The surface this binder covers on Pneumocystis mitochondrial inner membrane protease subunit 2 combines exposed strand edges, hydrophobic patches and loops dotted with charges. The binder, a 68-residue miniprotein, lays its first strand between two target strands, continues through a short loop, and rests two helices on the neighbouring surface.

Target sequence: MPRISFIGALVRQTGLFIAWLPVLVFVNDHFVSVGMVEGQSMQPTLNPHVNGLWNDWVLLWRWGLHRRDGTLAIERGQVVMVRSPVEPEAYLAKRVIAVEGDVVQTRSRASVRVKIPKGYIWIEGDEGFRSCDSNTYGAIPTALVEAEITHIIWPWWRIGRVKQGSGRHVRVCPGTVEDLSVSRFRS

Starting binder: MKVHPPGPSKENYVRRVDAVRRHRKAVKNDDPSISPEDREYLKEFFEKNKEGYAKMDKRYEELKAELQ

A model of the two together, with the target as the first chain:
Amino acid sequence: MPRISFIGALVRQTGLFIAWLPVLVFVNDHFVSVGMVEGQSMQPTLNPHVNGLWNDWVLLWRWGLHRRDGTLAIERGQVVMVRSPVEPEAYLAKRVIAVEGDVVQTRSRASVRVKIPKGYIWIEGDEGFRSCDSNTYGAIPTALVEAEITHIIWPWWRIGRVKQGSGRHVRVCPGTVEDLSVSRFRS
Amino acid sequence: MKVHPPGPSKENYVRRVDAVRRHRKAVKNDDPSISPEDREYLKEFFEKNKEGYAKMDKRYEELKAELQ
């Protein structure tokens, strides 16, 4: 009875697939996932085209991001996915410009200096004119950082690593400076 | 710029937001582990962003109730 054996095998294979769904959910929540980037605030790093005929798809690295001591495994210049403090159901792609202890001069007309509190980061879009970022809502808690954006995985001609910044920024005075060669004249 | 990942589980959302809520509570209660300078800035920061945090709290309570 080949049809009976085939149907039994099909039911078993479907059940085995469903049993793996919790593993996929766990991987998505804790290890790695993919996401589509929409908008222009990270131009030219992500979605470099003005009239966007496509959106970049990116690799979202989550593993090891939040260390057990409560610190974030993210350095200045890295691109991250964060939960928006203004629109909590939305996720934003921004670049980390400053970390705890740093002093940032804002882009606002007042040009206020802000010291980054412990457990906070300062994020900005690469395209400053179209970015609603820490210049708008202030430094954000590290708990809102969901992933690092490490690679562009689609479209095929853009596949590669996302370019990290140098970790130096003209408006940022690092609180603990060990490897910033430009800062030698300033410290 | 918005990112559209696969949606996280409701349990993961609640867990991550719970950490943010605990931190806000610690700042509000003048936790001595937080420096006085940082506490002053953070109280101003939370007041500036209170609407966004209120939306986050509302979504958190909705999802927590659904997980009962």

Every structure here, and every gain, loss or tie, is a computed estimate rather than a measurement. Each trial mutates the baseline, the best design so far. Mutations always refer to the binder.

Q: What happens when S9N puts an amide in the binder's loop?

A: The score is about level, so the baseline stays. Ser9 hydrogen-bonds to target Asp29 through both backbone and side chain. Asn9 gives up those bonds but packs against target Tyr91 and hydrogen-bonds to it, which may compensate. Binder Arg16 also loses its salt bridge to target Glu146.

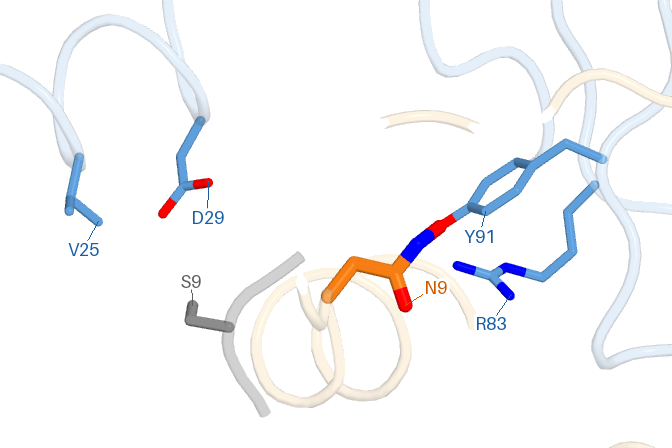
S9N near target Asp29 and Tyr91, with the old side chain gray, the new one orange and target residues blue. Only one of the repeated predictions is pictured each time, with dashes for its possible hydrogen bonds; the description keeps to bonds found in a majority of the models.

Q: How does R16L/H23L/G52E, spread over both helices, fare?

A: It is inferior by the score and is dropped. In the baseline, Arg16 pairs with target Glu146, His23 packs and hydrogen-bonds with target Tyr120, and Gly52 grazes the target's Pro85–Pro88 loop. Leucines cannot make those polar bonds, and glutamate may crowd the loop. However, the variant has no reliable modelled pose, and no single mutation can be blamed.

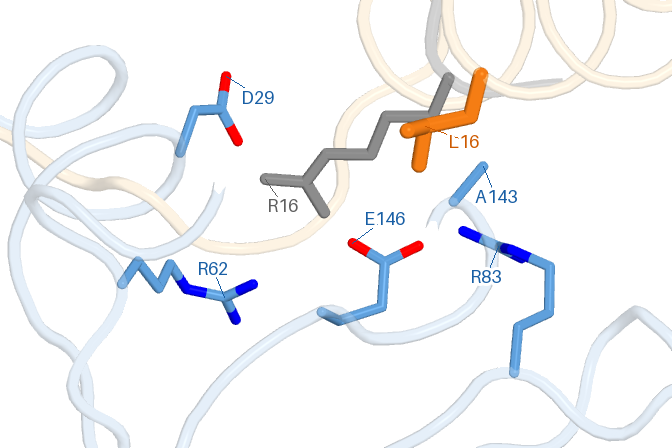
R16L, laid onto the baseline's pose, near target Arg62, Ala143 and Glu146.

Q: What if R59Q removes a positive charge from the second helix?

A: The two designs score about the same, and Arg59 remains. Its salt bridge to target Glu89 gives way to a glutamine that only brushes the target, suggesting that this ion pair contributes little.

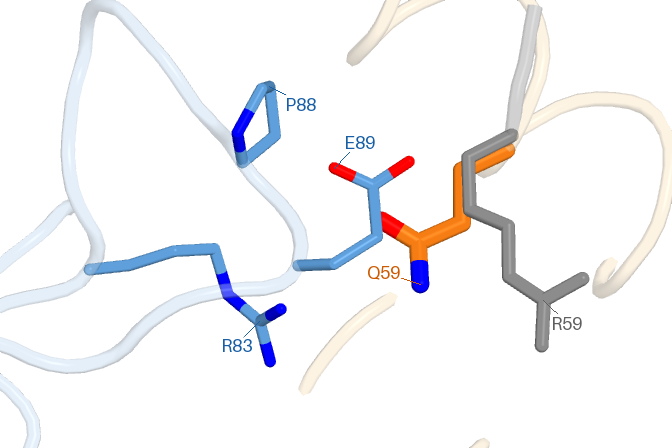
R59Q beside target Arg83, Pro88 and Glu89.

Q: And N49H, which brings a ring to the same helix?

A: Another tie leaves the baseline in place. Like Asn49, His49 hydrogen-bonds to the backbone of target Tyr137. It also packs against that residue, with no evident benefit.

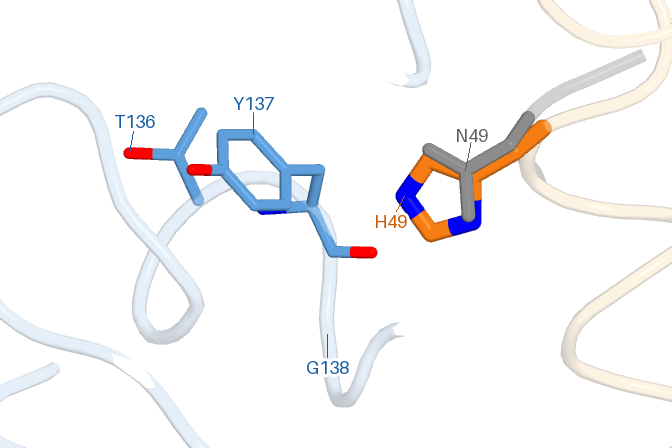
N49H beside target Thr136, Tyr137 and Gly138.

Q: What does K2R do in the binder's strand?

A: The score hardly moves, so Lys2 stays. Arginine preserves both the backbone pairing with target Glu38 and the salt bridge to target Glu87, as expected of a swap that conserves charge. Elsewhere, binder Glu37 loses its salt bridge to target Lys115.

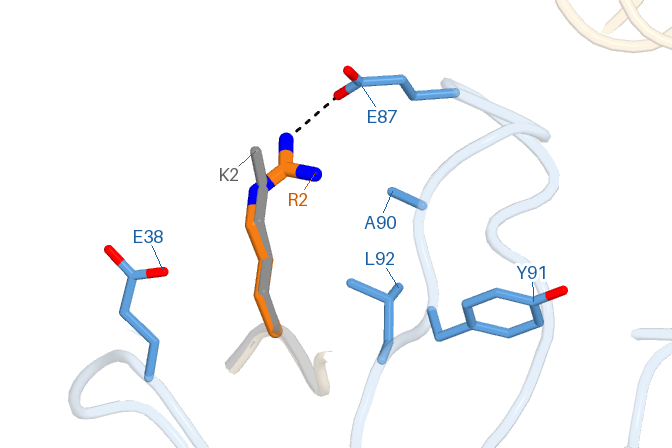
K2R near target Glu38 and Glu87.

Q: How does P6F/G7E/V14I, in the loop and first helix, compare?

A: This variant is superior by the score and becomes the baseline. Pro6 packed against target Asn28 and Ser33, whereas Phe6 makes backbone hydrogen bonds to Asn28 and to the backbone of target Val34. Glu7's backbone also bonds to Asn28, which Gly7 scarcely reached. Position 14 has no steady target contact before or after.

Proline lacks a backbone NH, so replacing it plausibly extends the strand pairing, though the three mutations are not tested separately. The gain comes despite binder Lys2 and Arg16 losing their salt bridges.

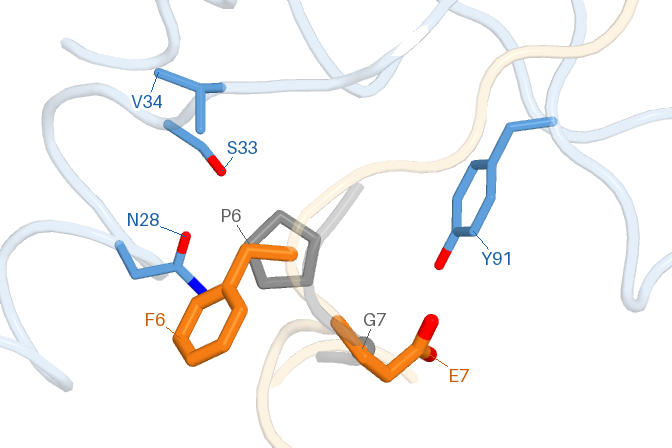
P6F and G7E near target Asn28, Ser33 and Val34.

Q: What comes of H4W/E7Q/V20I, spanning strand, loop and first helix?

A: It scores on a par with the baseline and is not adopted. Trp4, like His4, pairs and packs with target Met36 and hydrogen-bonds to target Glu38; both rings carry an NH. Gln7 retains the backbone bond to target Asn28, and Ile20 packs on target Ala143 and Leu144 as valine did. Each replacement thus repeats its predecessor's role, although a few hydrogen bonds shift elsewhere.

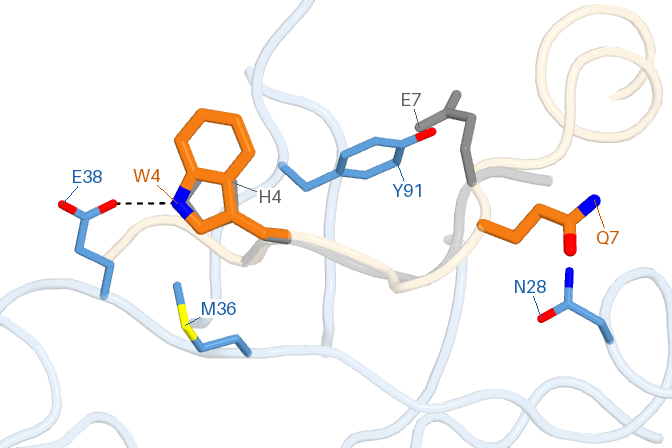
H4W and E7Q near target Asn28, Met36 and Glu38.

Q: Where does V3K/H4F/K55E, in the strand and second helix, land?

A: It is far inferior by the score and is discarded. The model finds no dependable pose, so only the old contacts offer clues. Val3 sits among target Leu60, Met81, Tyr91 and Ala93, a hydrophobic setting likely to disfavor a charge. Phenylalanine cannot reproduce His4's hydrogen bond to target Glu38, and Lys55 had packed on target Pro88. Burying lysine is a plausible cause, but it is not isolated.

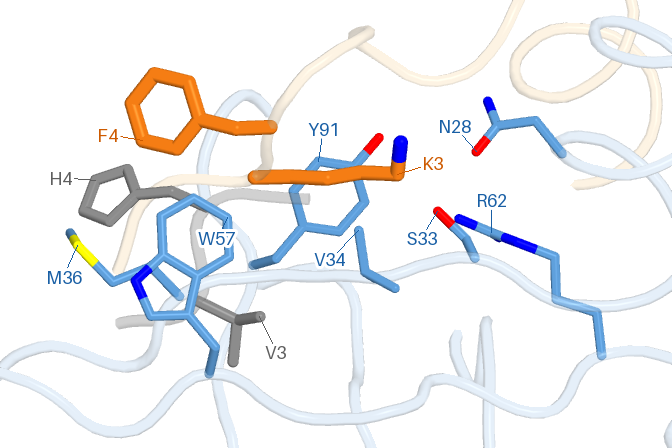
V3K and H4F, laid onto the baseline's pose, near target Val34, Met36 and Tyr91.

Q: What is the effect of G52A, one added methyl group in the second helix?

A: Alanine is inferior by the score, so glycine stays. Both only graze target Pro85, Val86 and Pro88. Yet binder Phe45 loses its packing on target Pro141, and binder Lys48 and Asn49 lose their bonds to the backbone of target Thr136 and Tyr137. The methyl may nudge the helix out of position. Regaining the Lys2 and Arg16 salt bridges does not make up for it.

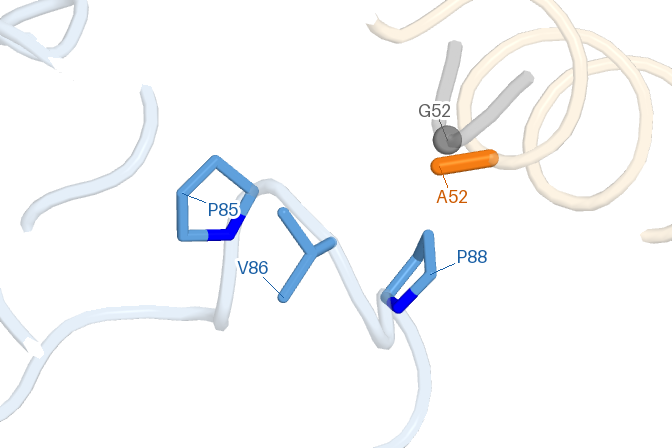
G52A facing target Pro85, Val86 and Pro88.

Q: Back in the loop, how does S9H do?

A: The result is inferior by the score, and Ser9 is retained. Histidine loses serine's hydrogen bonds to target Asp29 and, unlike asparagine earlier, finds no replacement partner, which may explain the difference. More distantly, binder Val20 loses target Ala143, and binder Asp38 loses its bond to the backbone of target Lys118.

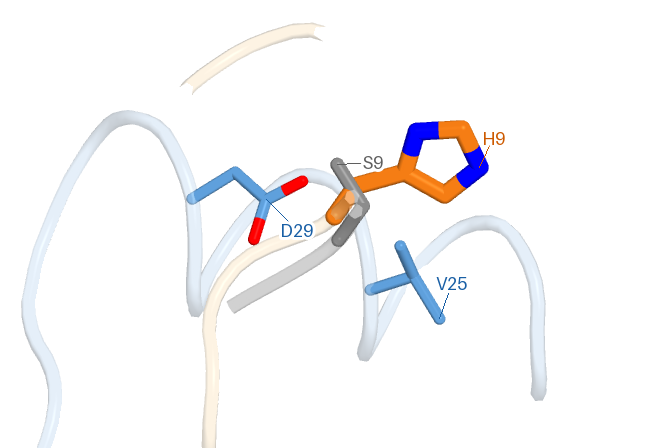
S9H near target Val25 and Asp29.

Q: What follows from R16F in the first helix?

A: By the score it is far inferior, and it is set aside. In this baseline, Arg16 packs against target His66 and hydrogen-bonds to both His66 and the backbone of target Ala143. Phenylalanine cannot donate those bonds, and no trustworthy pose emerges. The site appears to favor a long polar side chain, consistent with the earlier variant containing Leu16.

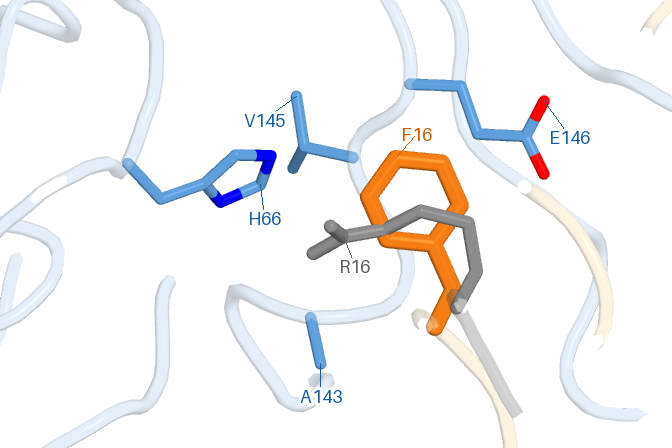
R16F near target His66, Ala143 and Glu146.

Q: What about F46V, which shrinks a side chain in the second helix?

A: Valine is superior by the score and is carried forward. Phe46 only skimmed target Tyr120, and Val46 has no steady target contact, so direct contacts do not explain the gain. Less bulk may let the helices settle differently. Binder Arg16 gains a salt bridge to target Glu146 and a bond to the backbone of target Val145, while binder Phe45 reaches target Ile140. Binder Asn49 loses its bond to target Tyr137.

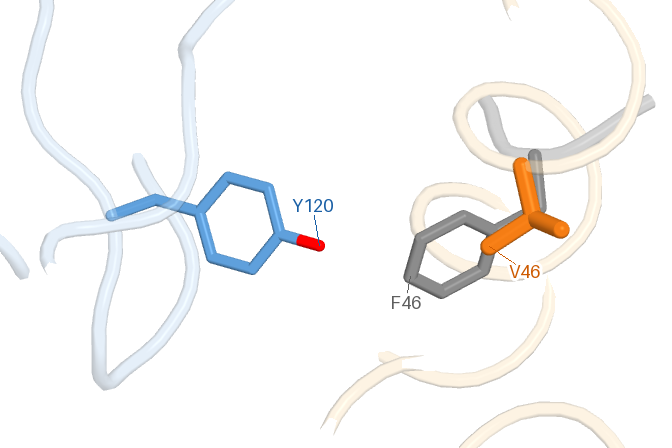
F46V near target Tyr120.

Q: How does F45L, next door, turn out?

A: It proves superior by the score and joins the baseline. Phe45 packed on target Tyr120, Ile140 and Pro141; Leu45 keeps Tyr120 and shifts to Gly138 and Ala139. The smaller hydrophobic group may fit closer to this loop, and binder Asn49 recovers its bond to target Tyr137. Binder Glu7 and Asn12 gain hydrogen bonds to target Tyr91 and Glu146 respectively, while Arg16 loses its two bonds to the target backbone.

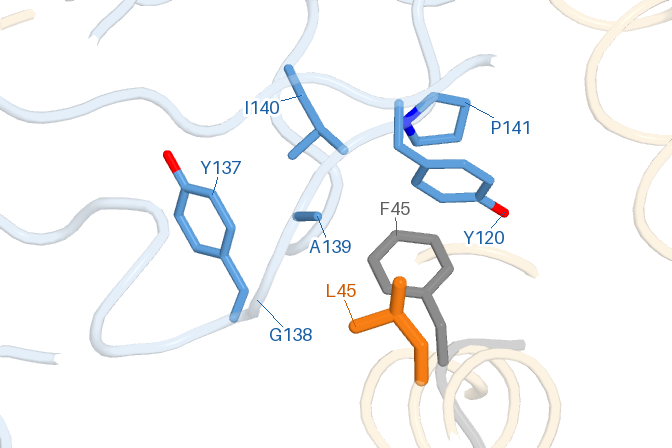
F45L near target Tyr120, Gly138, Ala139 and Pro141.

Q: What if K2E reverses a charge in the strand?

A: The score is essentially unchanged, and lysine stays. Glu2 keeps the backbone pairing with target Glu38 despite bringing like charges together, and binder Lys55 gains a salt bridge to target Glu87. Taken with K2R, this suggests that the backbone matters more here than the charge.

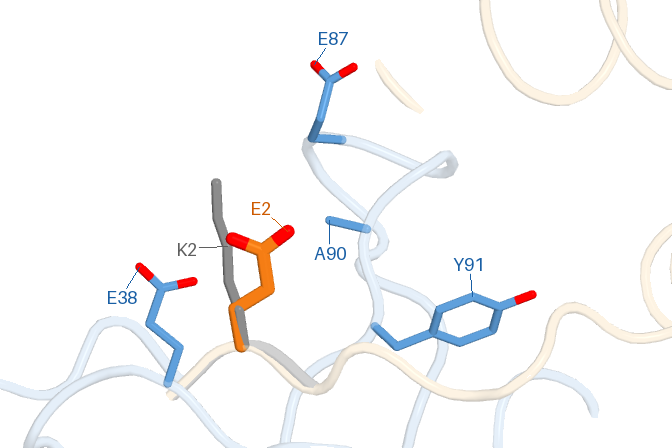
K2E near target Glu38 and Glu87.

Q: What does Y53F, removing a hydroxyl from the second helix, do?

A: Neither design has the edge by the score, so tyrosine remains. Tyr53 lightly touches target Pro85 and Pro141, and Phe53 only Pro85. The hydroxyl has no evident hydrogen bond to the target to lose.

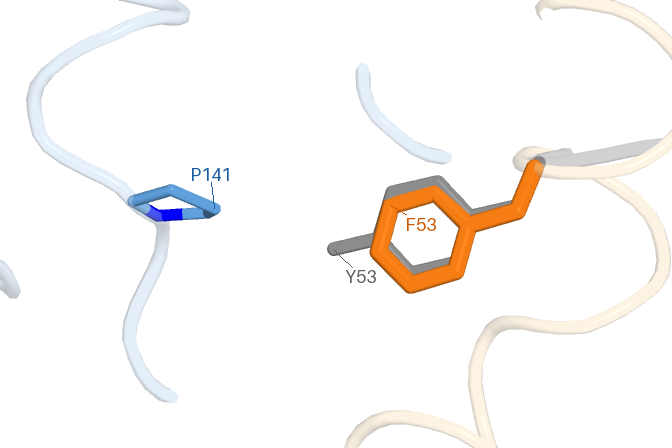
Y53F near target Pro141.

The best design overall carries P6F/G7E/V14I/F45L/F46V. It is far superior to the start by the score, and its interface is predicted with confidence.

Final binder: MKVHPFEPSKENYIRRVDAVRRHRKAVKNDDPSISPEDREYLKELVEKNKEGYAKMDKRYEELKAELQ

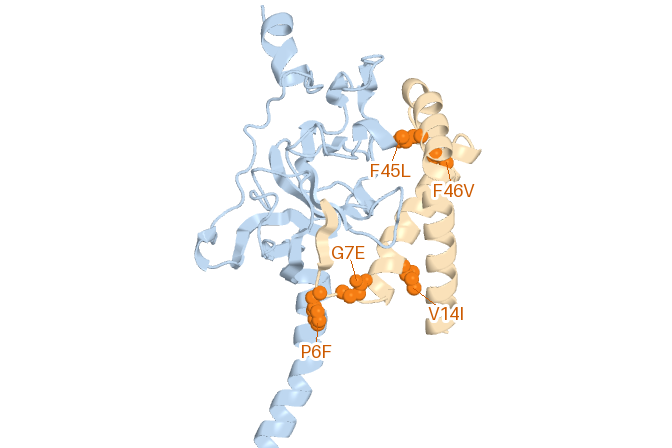
The final complex, with the target pale blue, the binder pale orange and the mutated side chains as orange spheres.

For this target, the predictions favor a binder strand paired on both sides, with hydrophobic Met1 and Val3 packed around target Val37 and Ala93. They also favor an NH-bearing ring at binder position 4, facing target Glu38, and a backbone at positions 6 and 7 that can bond to target Val34 and Asn28. Position 9 suits a small polar residue that finds a hydrogen-bond partner.

On the binder's helices, the predictions favor arginine at 16, near target His66 and Glu146, and leucine at 45, which joins His23 and Leu42 around target Tyr120. Valine is preferred to phenylalanine at 46, and glycine to alanine at 52. Positions 2, 49, 53 and 59 tolerate the replacements tried, and individual salt bridges are a poor guide to the outcome. The predictions argue against a hydrophobic residue at 16, histidine at 9, added bulk at 52 and, less certainly, a charge at 3.